The surface this binder covers on its target, a DUF6907 domain-containing protein from Nocardioides, has two characters. One part is a stretch of loops and helix crowded with charged side chains. The other is a face of strands, where valines and alanine lie among polar residues.

The target sequence is: MGSRHGQHDPAHAPTWLTAPCPPWCTRSHREQDHPEDRRHQDDGTVVPVVLGRVEPGRLGYLAQAGEVVVQRIRDLPPGAPTWLVIAESERARTPLVLSEESAARLRSALPEPT

The starting design is a helical minibinder of 63 residues: HPLTPEEKRRVVAARVSRLLDDLENAAGRETIARYIGAQFDERIEALAEKYGAELVAEILREQ

Structure prediction before any mutation:
Amino acid sequence: MGSRHGQHDPAHAPTWLTAPCPPWCTRSHREQDHPEDRRHQDDGTVVPVVLGRVEPGRLGYLAQAGEVVVQRIRDLPPGAPTWLVIAESERARTPLVLSEESAARLRSALPEPT
Amino acid sequence: HPLTPEEKRRVVAARVSRLLDDLENAAGRETIARYIGAQFDERIEALAEKYGAELVAEILREQ
């Protein structure tokens, strides 16, 4: 049994966790966690996508099936920003990282499908 | 203040342990596990750069 949610019994919370986890945090926080690693995160959400690829010498986009992972992260202090890490599965080492506010602006900019 | 060798080992052990737990938690969730695995690799490389590759490799073998 290795899975835990961030809303834990206070009697079992590490001593450095002085405020309750956000409701989306699923990380098991440990007493031994290094201060630089103390943060909230969820498990990630997988979004199936069709990626448009540009190939040299070709007109238009080539459709390619793929997947995107979206993970929410926030540093420990209650006032710290919440980040959304958006990673194409084949390029997971170079994610797009947006503040929650910027992600909301992006969502508002997307037209509804016709 | 530079860390003593003992302090450095303790820091690396704690940080590697955190990364291994994240990896274990993702096990069996195919796409999530690939994403977490890529993050793990990058973070291990960063720890090796910061604290020394030999120490990080030693700690990984002990886990």
């Amino acid at each position: 049994m290795g899975s835990r949610h961030g809303q834990h019994d206070p009697a079992h919370a590490p001593t450095w966790l002085t405020a309750p986890c956000p409701p989306w945090c699923t990380r098991s926080h440990r007493e031994q966690d290094h201060p630089e690693d103390r943060r909230h995160q969820d498990d990630g959400t997988v979004v199936p996508v069709v990626l448009g690829r540009v190939e040299p010498g070709r007109l238009g986009y080539l459709a390619q099936a793929g997947e995107v992972v979206v993970q929410r992260i926030r540093d420990l202090p209650p006032g710290a920003p919440t980040w959304l890490v958006i990673a194409e599965s084949e390029r997971a080492r170079t994610p797009l990282v947006l503040s929650e506010e910027s992600a909301a602006r992006l969502r508002s900019a997307l037209p509804e499908p016709t | 203040h530079p860390l003593t060798p003992e302090e450095k080992r303790r820091v690396v052990a704690a940080r590697v342990s955190r990364l291994l737990d994240d990896l274990e938690n993702a096990a069996g969730r195919e796409t999530i596990a690939r994403y977490i695995g890529a993050q793990f690799d990058e973070r291990i490389e960063a720890l090796a750069e910061k604290y020394g590759a030999e120490l990080v490799a030693e700690i990984l073998r002990e886990q």

Every structure and outcome here is computed, and none comes from an experiment.

At the start, the binder's first helix lies along the charged region, where its R15 pairs with target E36 and D37, its R18 with target D33, and its D22 with target R27. Binder R29, in the following loop, pairs with target D43. The second helix lays T31, I32 and Y35 against the target's strands. All replacements are in the binder, and each trial builds on the running best.

The first trial makes N25→R in the first helix. One would expect this variant to bind more tightly than the starting design. The asparagine offers target D43 a hydrogen bond, whereas the longer, positive arginine forms a salt bridge with it and also rests against target T26. Matching the aspartate's charge probably explains the gain, and R25 is carried forward.

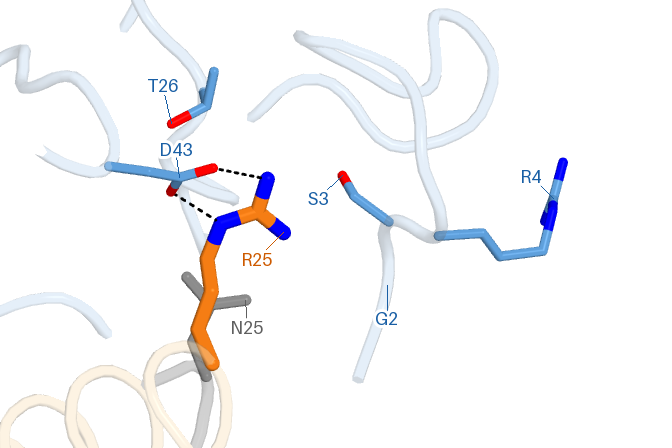
N25→R near target T26 and D43, with the old side chain in gray, the new one in orange and target residues in blue. Throughout, dashed lines are the polar contacts of just the one model drawn; the description keeps to bonds found in a majority of the models.

Next comes I36→M in the second helix. Between the running best and this variant, the better predicted binder is the variant. Isoleucine only grazes target Q71, and methionine only grazes Q41 and Q71, so direct contact explains little. A small resettling may contribute, since binder R15 now lies against target D37 and binder E42 gains a salt bridge to target R93. M36 is kept.

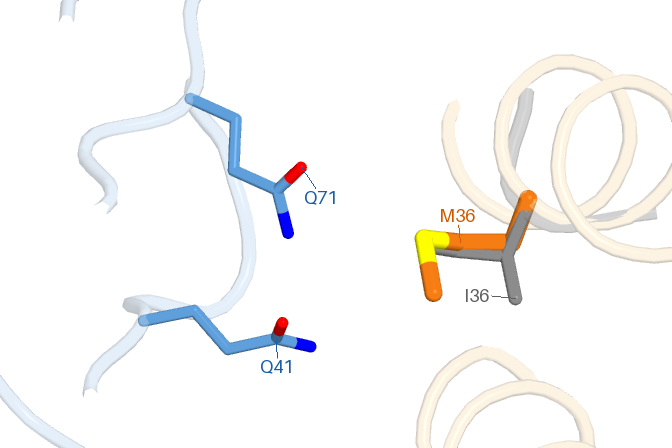
I36→M beside target Q41 and Q71.

With D21→E, predicted binding is essentially unchanged. The extra methylene turns a glancing contact with target R30 into a salt bridge, but binder R18 loses its packing against target D37. The two may cancel, or the new pair may be worth little in competition with water. D21 stays.

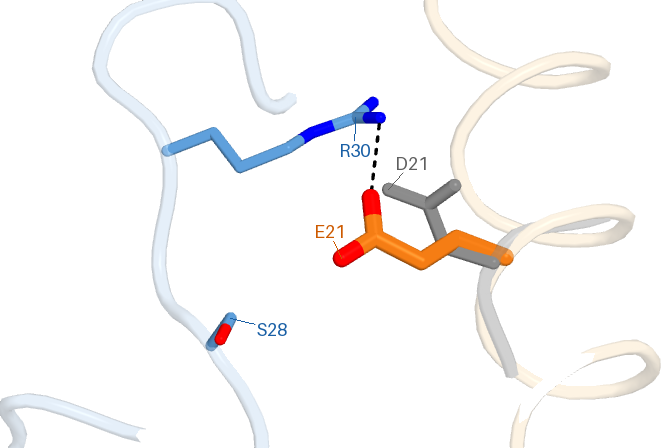
D21→E beside target S28 and R30.

One would expect the V11→S/R15→K/Y51→S variant to bind far more weakly than the running best. Beforehand, binder V11 and R15 both lean on target H34, R15 bridges to target E36 and D37, and binder Y51 has no lasting contact. The variant cannot be placed reliably on the target, so its contacts are unknown. Lysine keeps the charge but lacks arginine's broad hydrogen-bonding group, although any of the three replacements could be responsible.

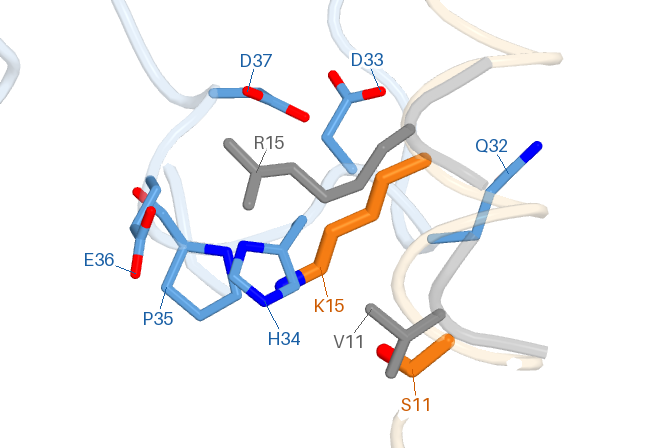
R15→K and V11→S, laid onto the earlier pose, near target H34, E36 and D37.

Set R25→Y against the running best, and the better predicted binder is the running best, by a wide margin. Tyrosine still touches target D43 and hydrogen-bonds to it, but gives up the salt bridge and the contacts with target T26. Farther off, binder T31 loses its hydrogen bond to target E67 and its packing on V46. Bulk and a hydrogen bond apparently cannot substitute for arginine here.

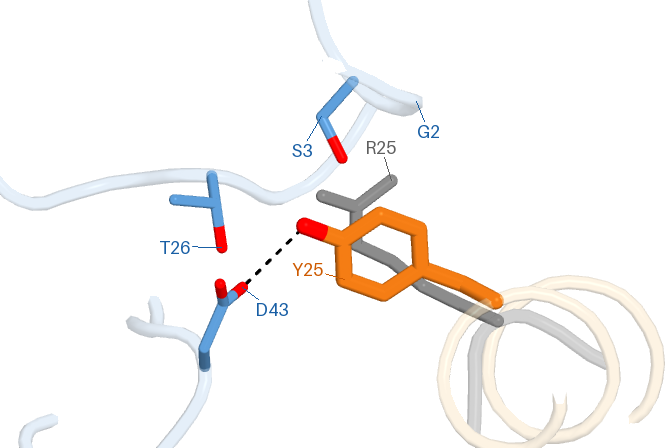
R25→Y beside target T26 and D43.

For D22→S/R29→I/E42→W, modelled binding is severely impaired. The three original side chains form salt bridges with target R27, D43 and R93, respectively, and all become uncharged. No trustworthy arrangement of the complex emerges. Losing several charge pairs at once is a plausible cause, but their shares cannot be separated.

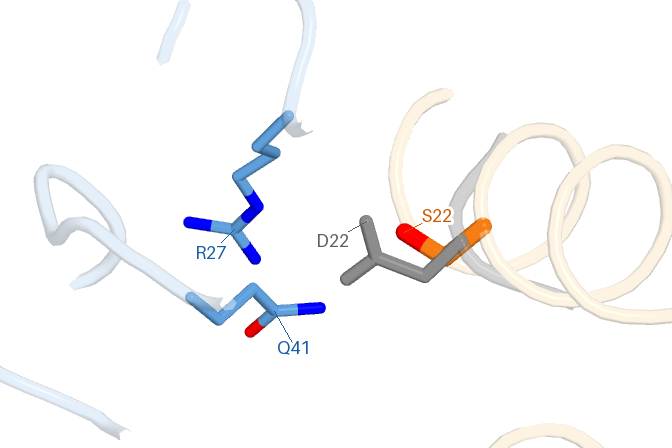
D22→S, laid onto the earlier pose, near target R27 and Q41.

The R15→N/R18→Q/M36→L variant is expected to bind much more weakly than the running best. The two arginines normally pair with target D33, E36 and D37, while binder M36 hardly reaches the target. Again the variant's position is too uncertain for contacts to be read. Shorter, neutral amides presumably serve this acidic patch poorly, though the leucine may also contribute.

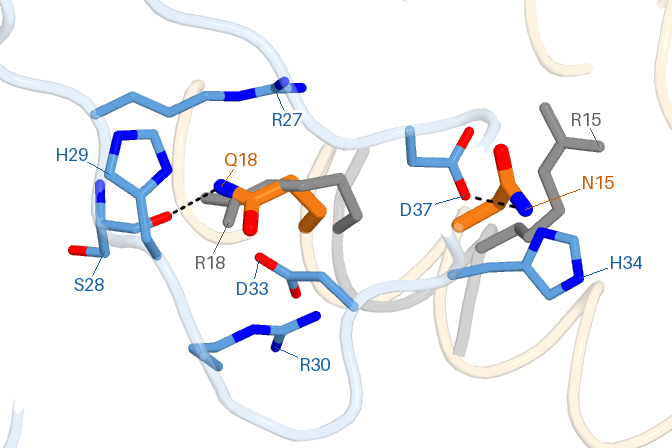
R18→Q and R15→N near target R27, D33, H34 and D37.

Of the running best and the A14→E/R18→M/Q39→H variant, the prediction strongly favors the running best. The glutamate settles against target Q32. Methionine preserves the packing on target R27 and D37 but loses the salt bridge to D33 and the hydrogen bond to the S28 backbone. Histidine drops the bond to the backbone of target A92. Binder R18 sits close to the positive target R27 and R30, yet any relief from removing its charge seems outweighed by the combined losses.

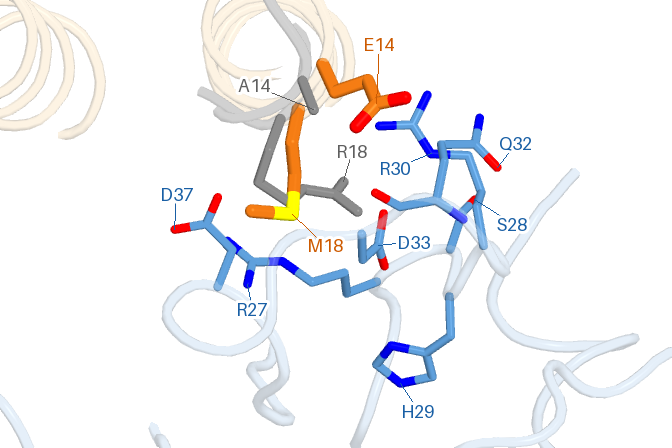
R18→M and A14→E near target R27, S28, Q32 and D33.

In terms of predicted binding, A13→S changes little. Neither alanine nor serine makes a persistent target contact from this spot on the first helix, which fits the result. A13 stays.

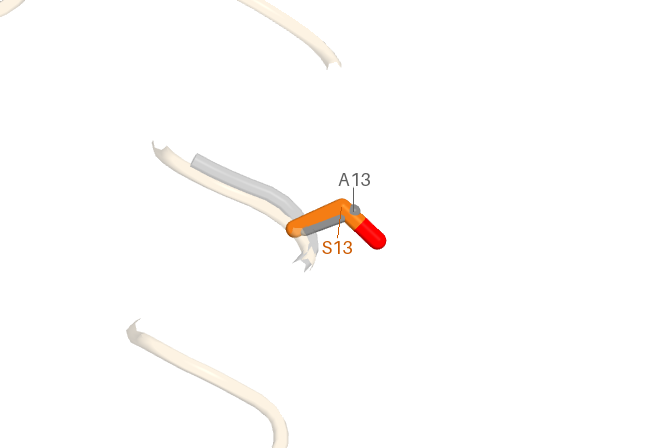
A13→S, with no target residue near enough to be drawn.

One would expect the Q39→K/E42→L/L60→A variant to bind more tightly than the running best. Binder position 39 moves its hydrogen bond from the backbone of target A92 to target Q71. Leucine gives up the salt bridge with target R93 but still lies against it, as a nonpolar side chain can along an arginine's hydrocarbon stem. Position 60, in the third helix, has no steady contact either way. No single replacement can take the credit, and all three are carried forward.

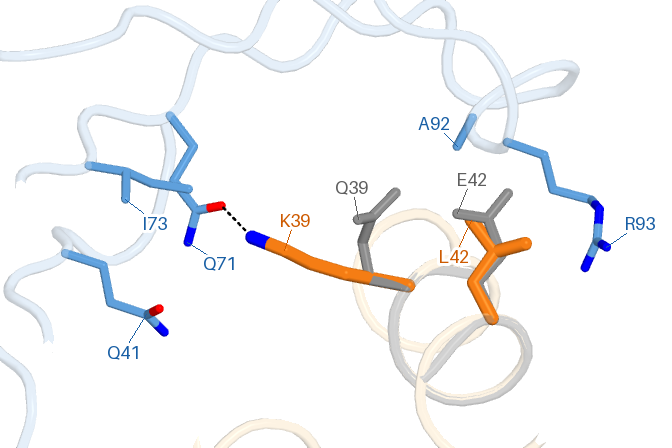
Q39→K and E42→L near target Q71, A92 and R93.

Between the T31→I variant and the new running best, neither is the clearly better predicted binder. Both side chains are branched and sit against target V46 and E67, but isoleucine lacks the hydroxyl that bonds to E67. Binder R34 gains a salt bridge to that glutamate, perhaps compensating. T31 stays.

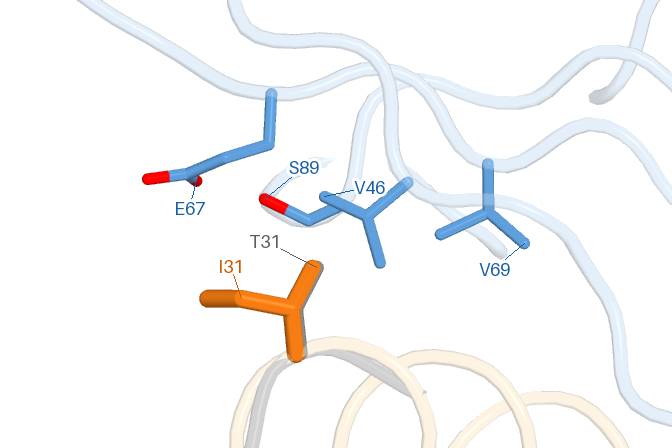
T31→I beside target V46, E67 and V69.

Computed binding for A38→I is about the same. Alanine touches target A92, and the larger isoleucine reaches target E90 and R93 as well. Added contact with this loop brings no evident benefit, for reasons the contacts do not reveal, and A38 remains.

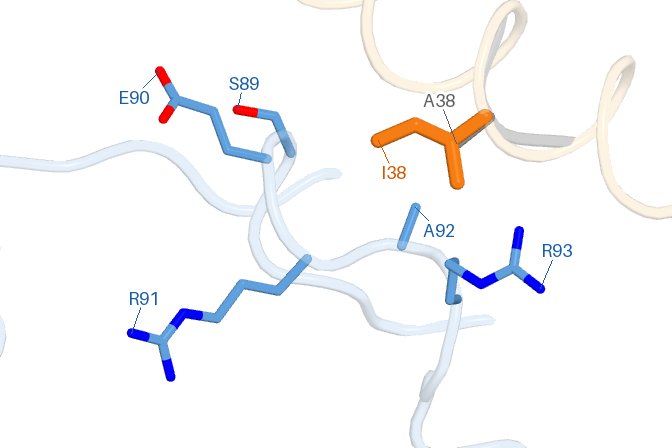
A38→I beside target E90, A92 and R93.

The E45→D variant would be expected to bind about as tightly as the running best. The shorter aspartate loses the salt bridge to target R93 and finds no other steady partner. That pair therefore looks dispensable, though the design keeps E45.

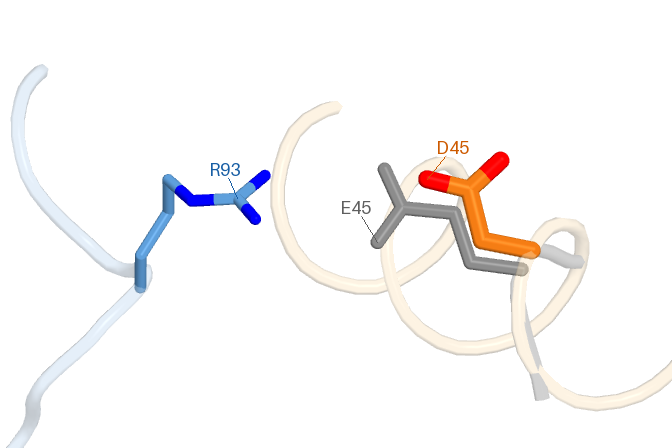
E45→D near target R93.

The next trial, R25→N/M36→I/L42→E, restores three starting residues. Of the two designs, the running best is by far the better predicted binder. Asparagine has only a hydrogen bond to target D43, isoleucine skims target Q71, and this time the glutamate makes no lasting contact with target R93. The loss agrees with the earlier gains from R25 and M36, but does not isolate the role of L42.

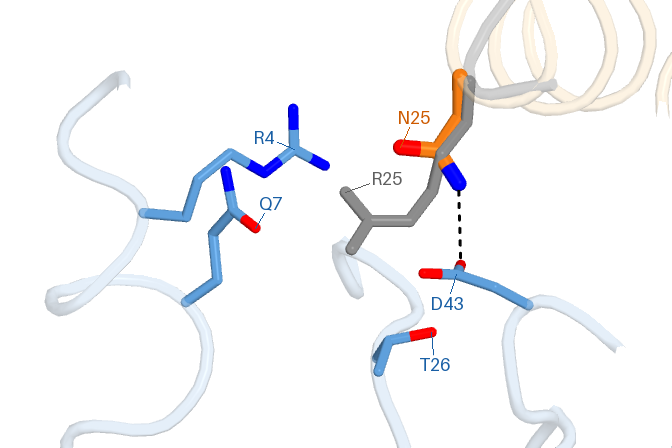
R25→N beside target T26 and D43.

With A14→L/R15→N/R29→K, predicted binding is greatly impaired. Position 14 trades a backbone hydrogen bond to target R30 for packing on Q32. Lysine keeps the salt bridge to target D43 but not the packing. Asparagine still touches target H34, but the bridges to E36 and D37 disappear. Each replacement gives something up, so this trial alone cannot assign the cause.

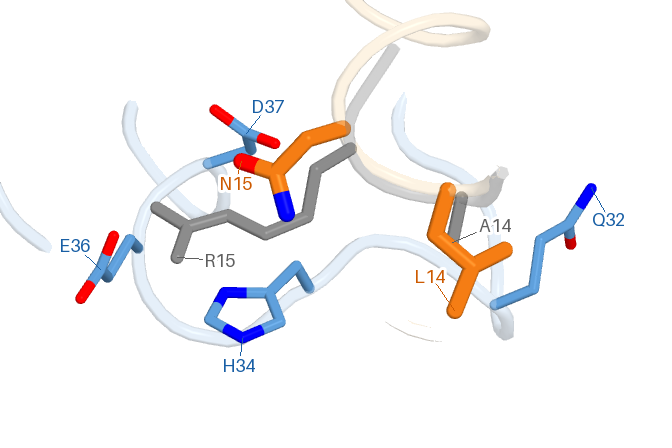
R15→N and A14→L near target Q32, H34, E36 and D37.

Given R15→N alone, one would expect far weaker binding than from the running best. Contact with target H34 again survives while both salt bridges vanish, and a new bridge from binder R43 to target D37 does not make up the difference. This replacement is enough by itself to cause a large predicted loss, so it probably contributes to both earlier combinations that contain it.

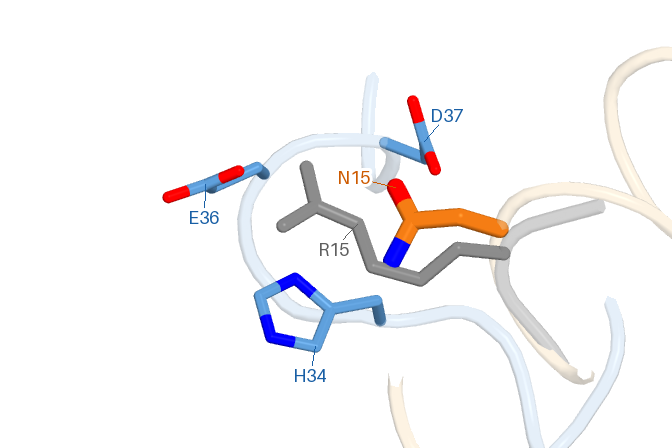
R15→N beside target H34, E36 and D37.

The best design overall carries N25→R/I36→M/Q39→K/E42→L/L60→A. It is predicted to bind far better than the starting design, and its interface is modelled with confidence. Its sequence is: HPLTPEEKRRVVAARVSRLLDDLERAAGRETIARYMGAKFDLRIEALAEKYGAELVAEIAREQ

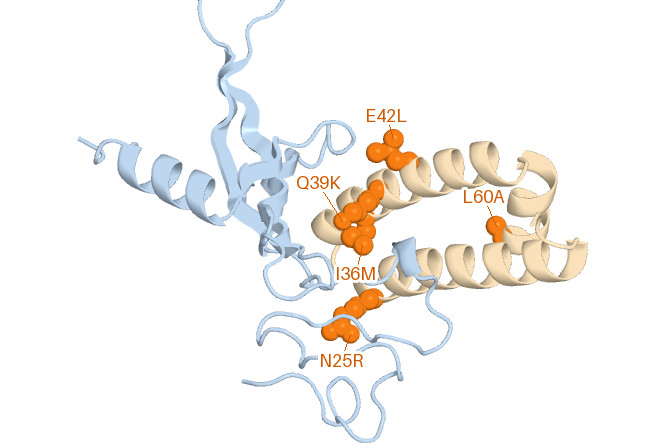
The final complex, with the target in pale blue, the binder in pale orange and side chains that differ from the start as orange spheres.

The predictions favor, above all, long positive side chains facing this target's acidic sites: arginine at binder position 15 for target E36 and D37, and at position 25 for target D43 and neighboring T26. They also prefer methionine to isoleucine at position 36, and support binder K39, L42 and A60 as a group. The charged binder residues R18, D22 and R29 look worth preserving, though they are changed only in combinations. Binder I32 and Y35 supply nonpolar and aromatic cover for target V46, V69, V85 and A87, but are never varied.

The particular replacements tried at binder positions 13, 21, 31, 38 and 45 make little predicted difference, so an extra salt bridge or more packing is not automatically a gain. What the predictions disfavor is exchanging the arginines at 15 and 25 for neutral residues such as asparagine at either site or tyrosine at 25, even when these still touch the target, or stripping away several charge pairs together.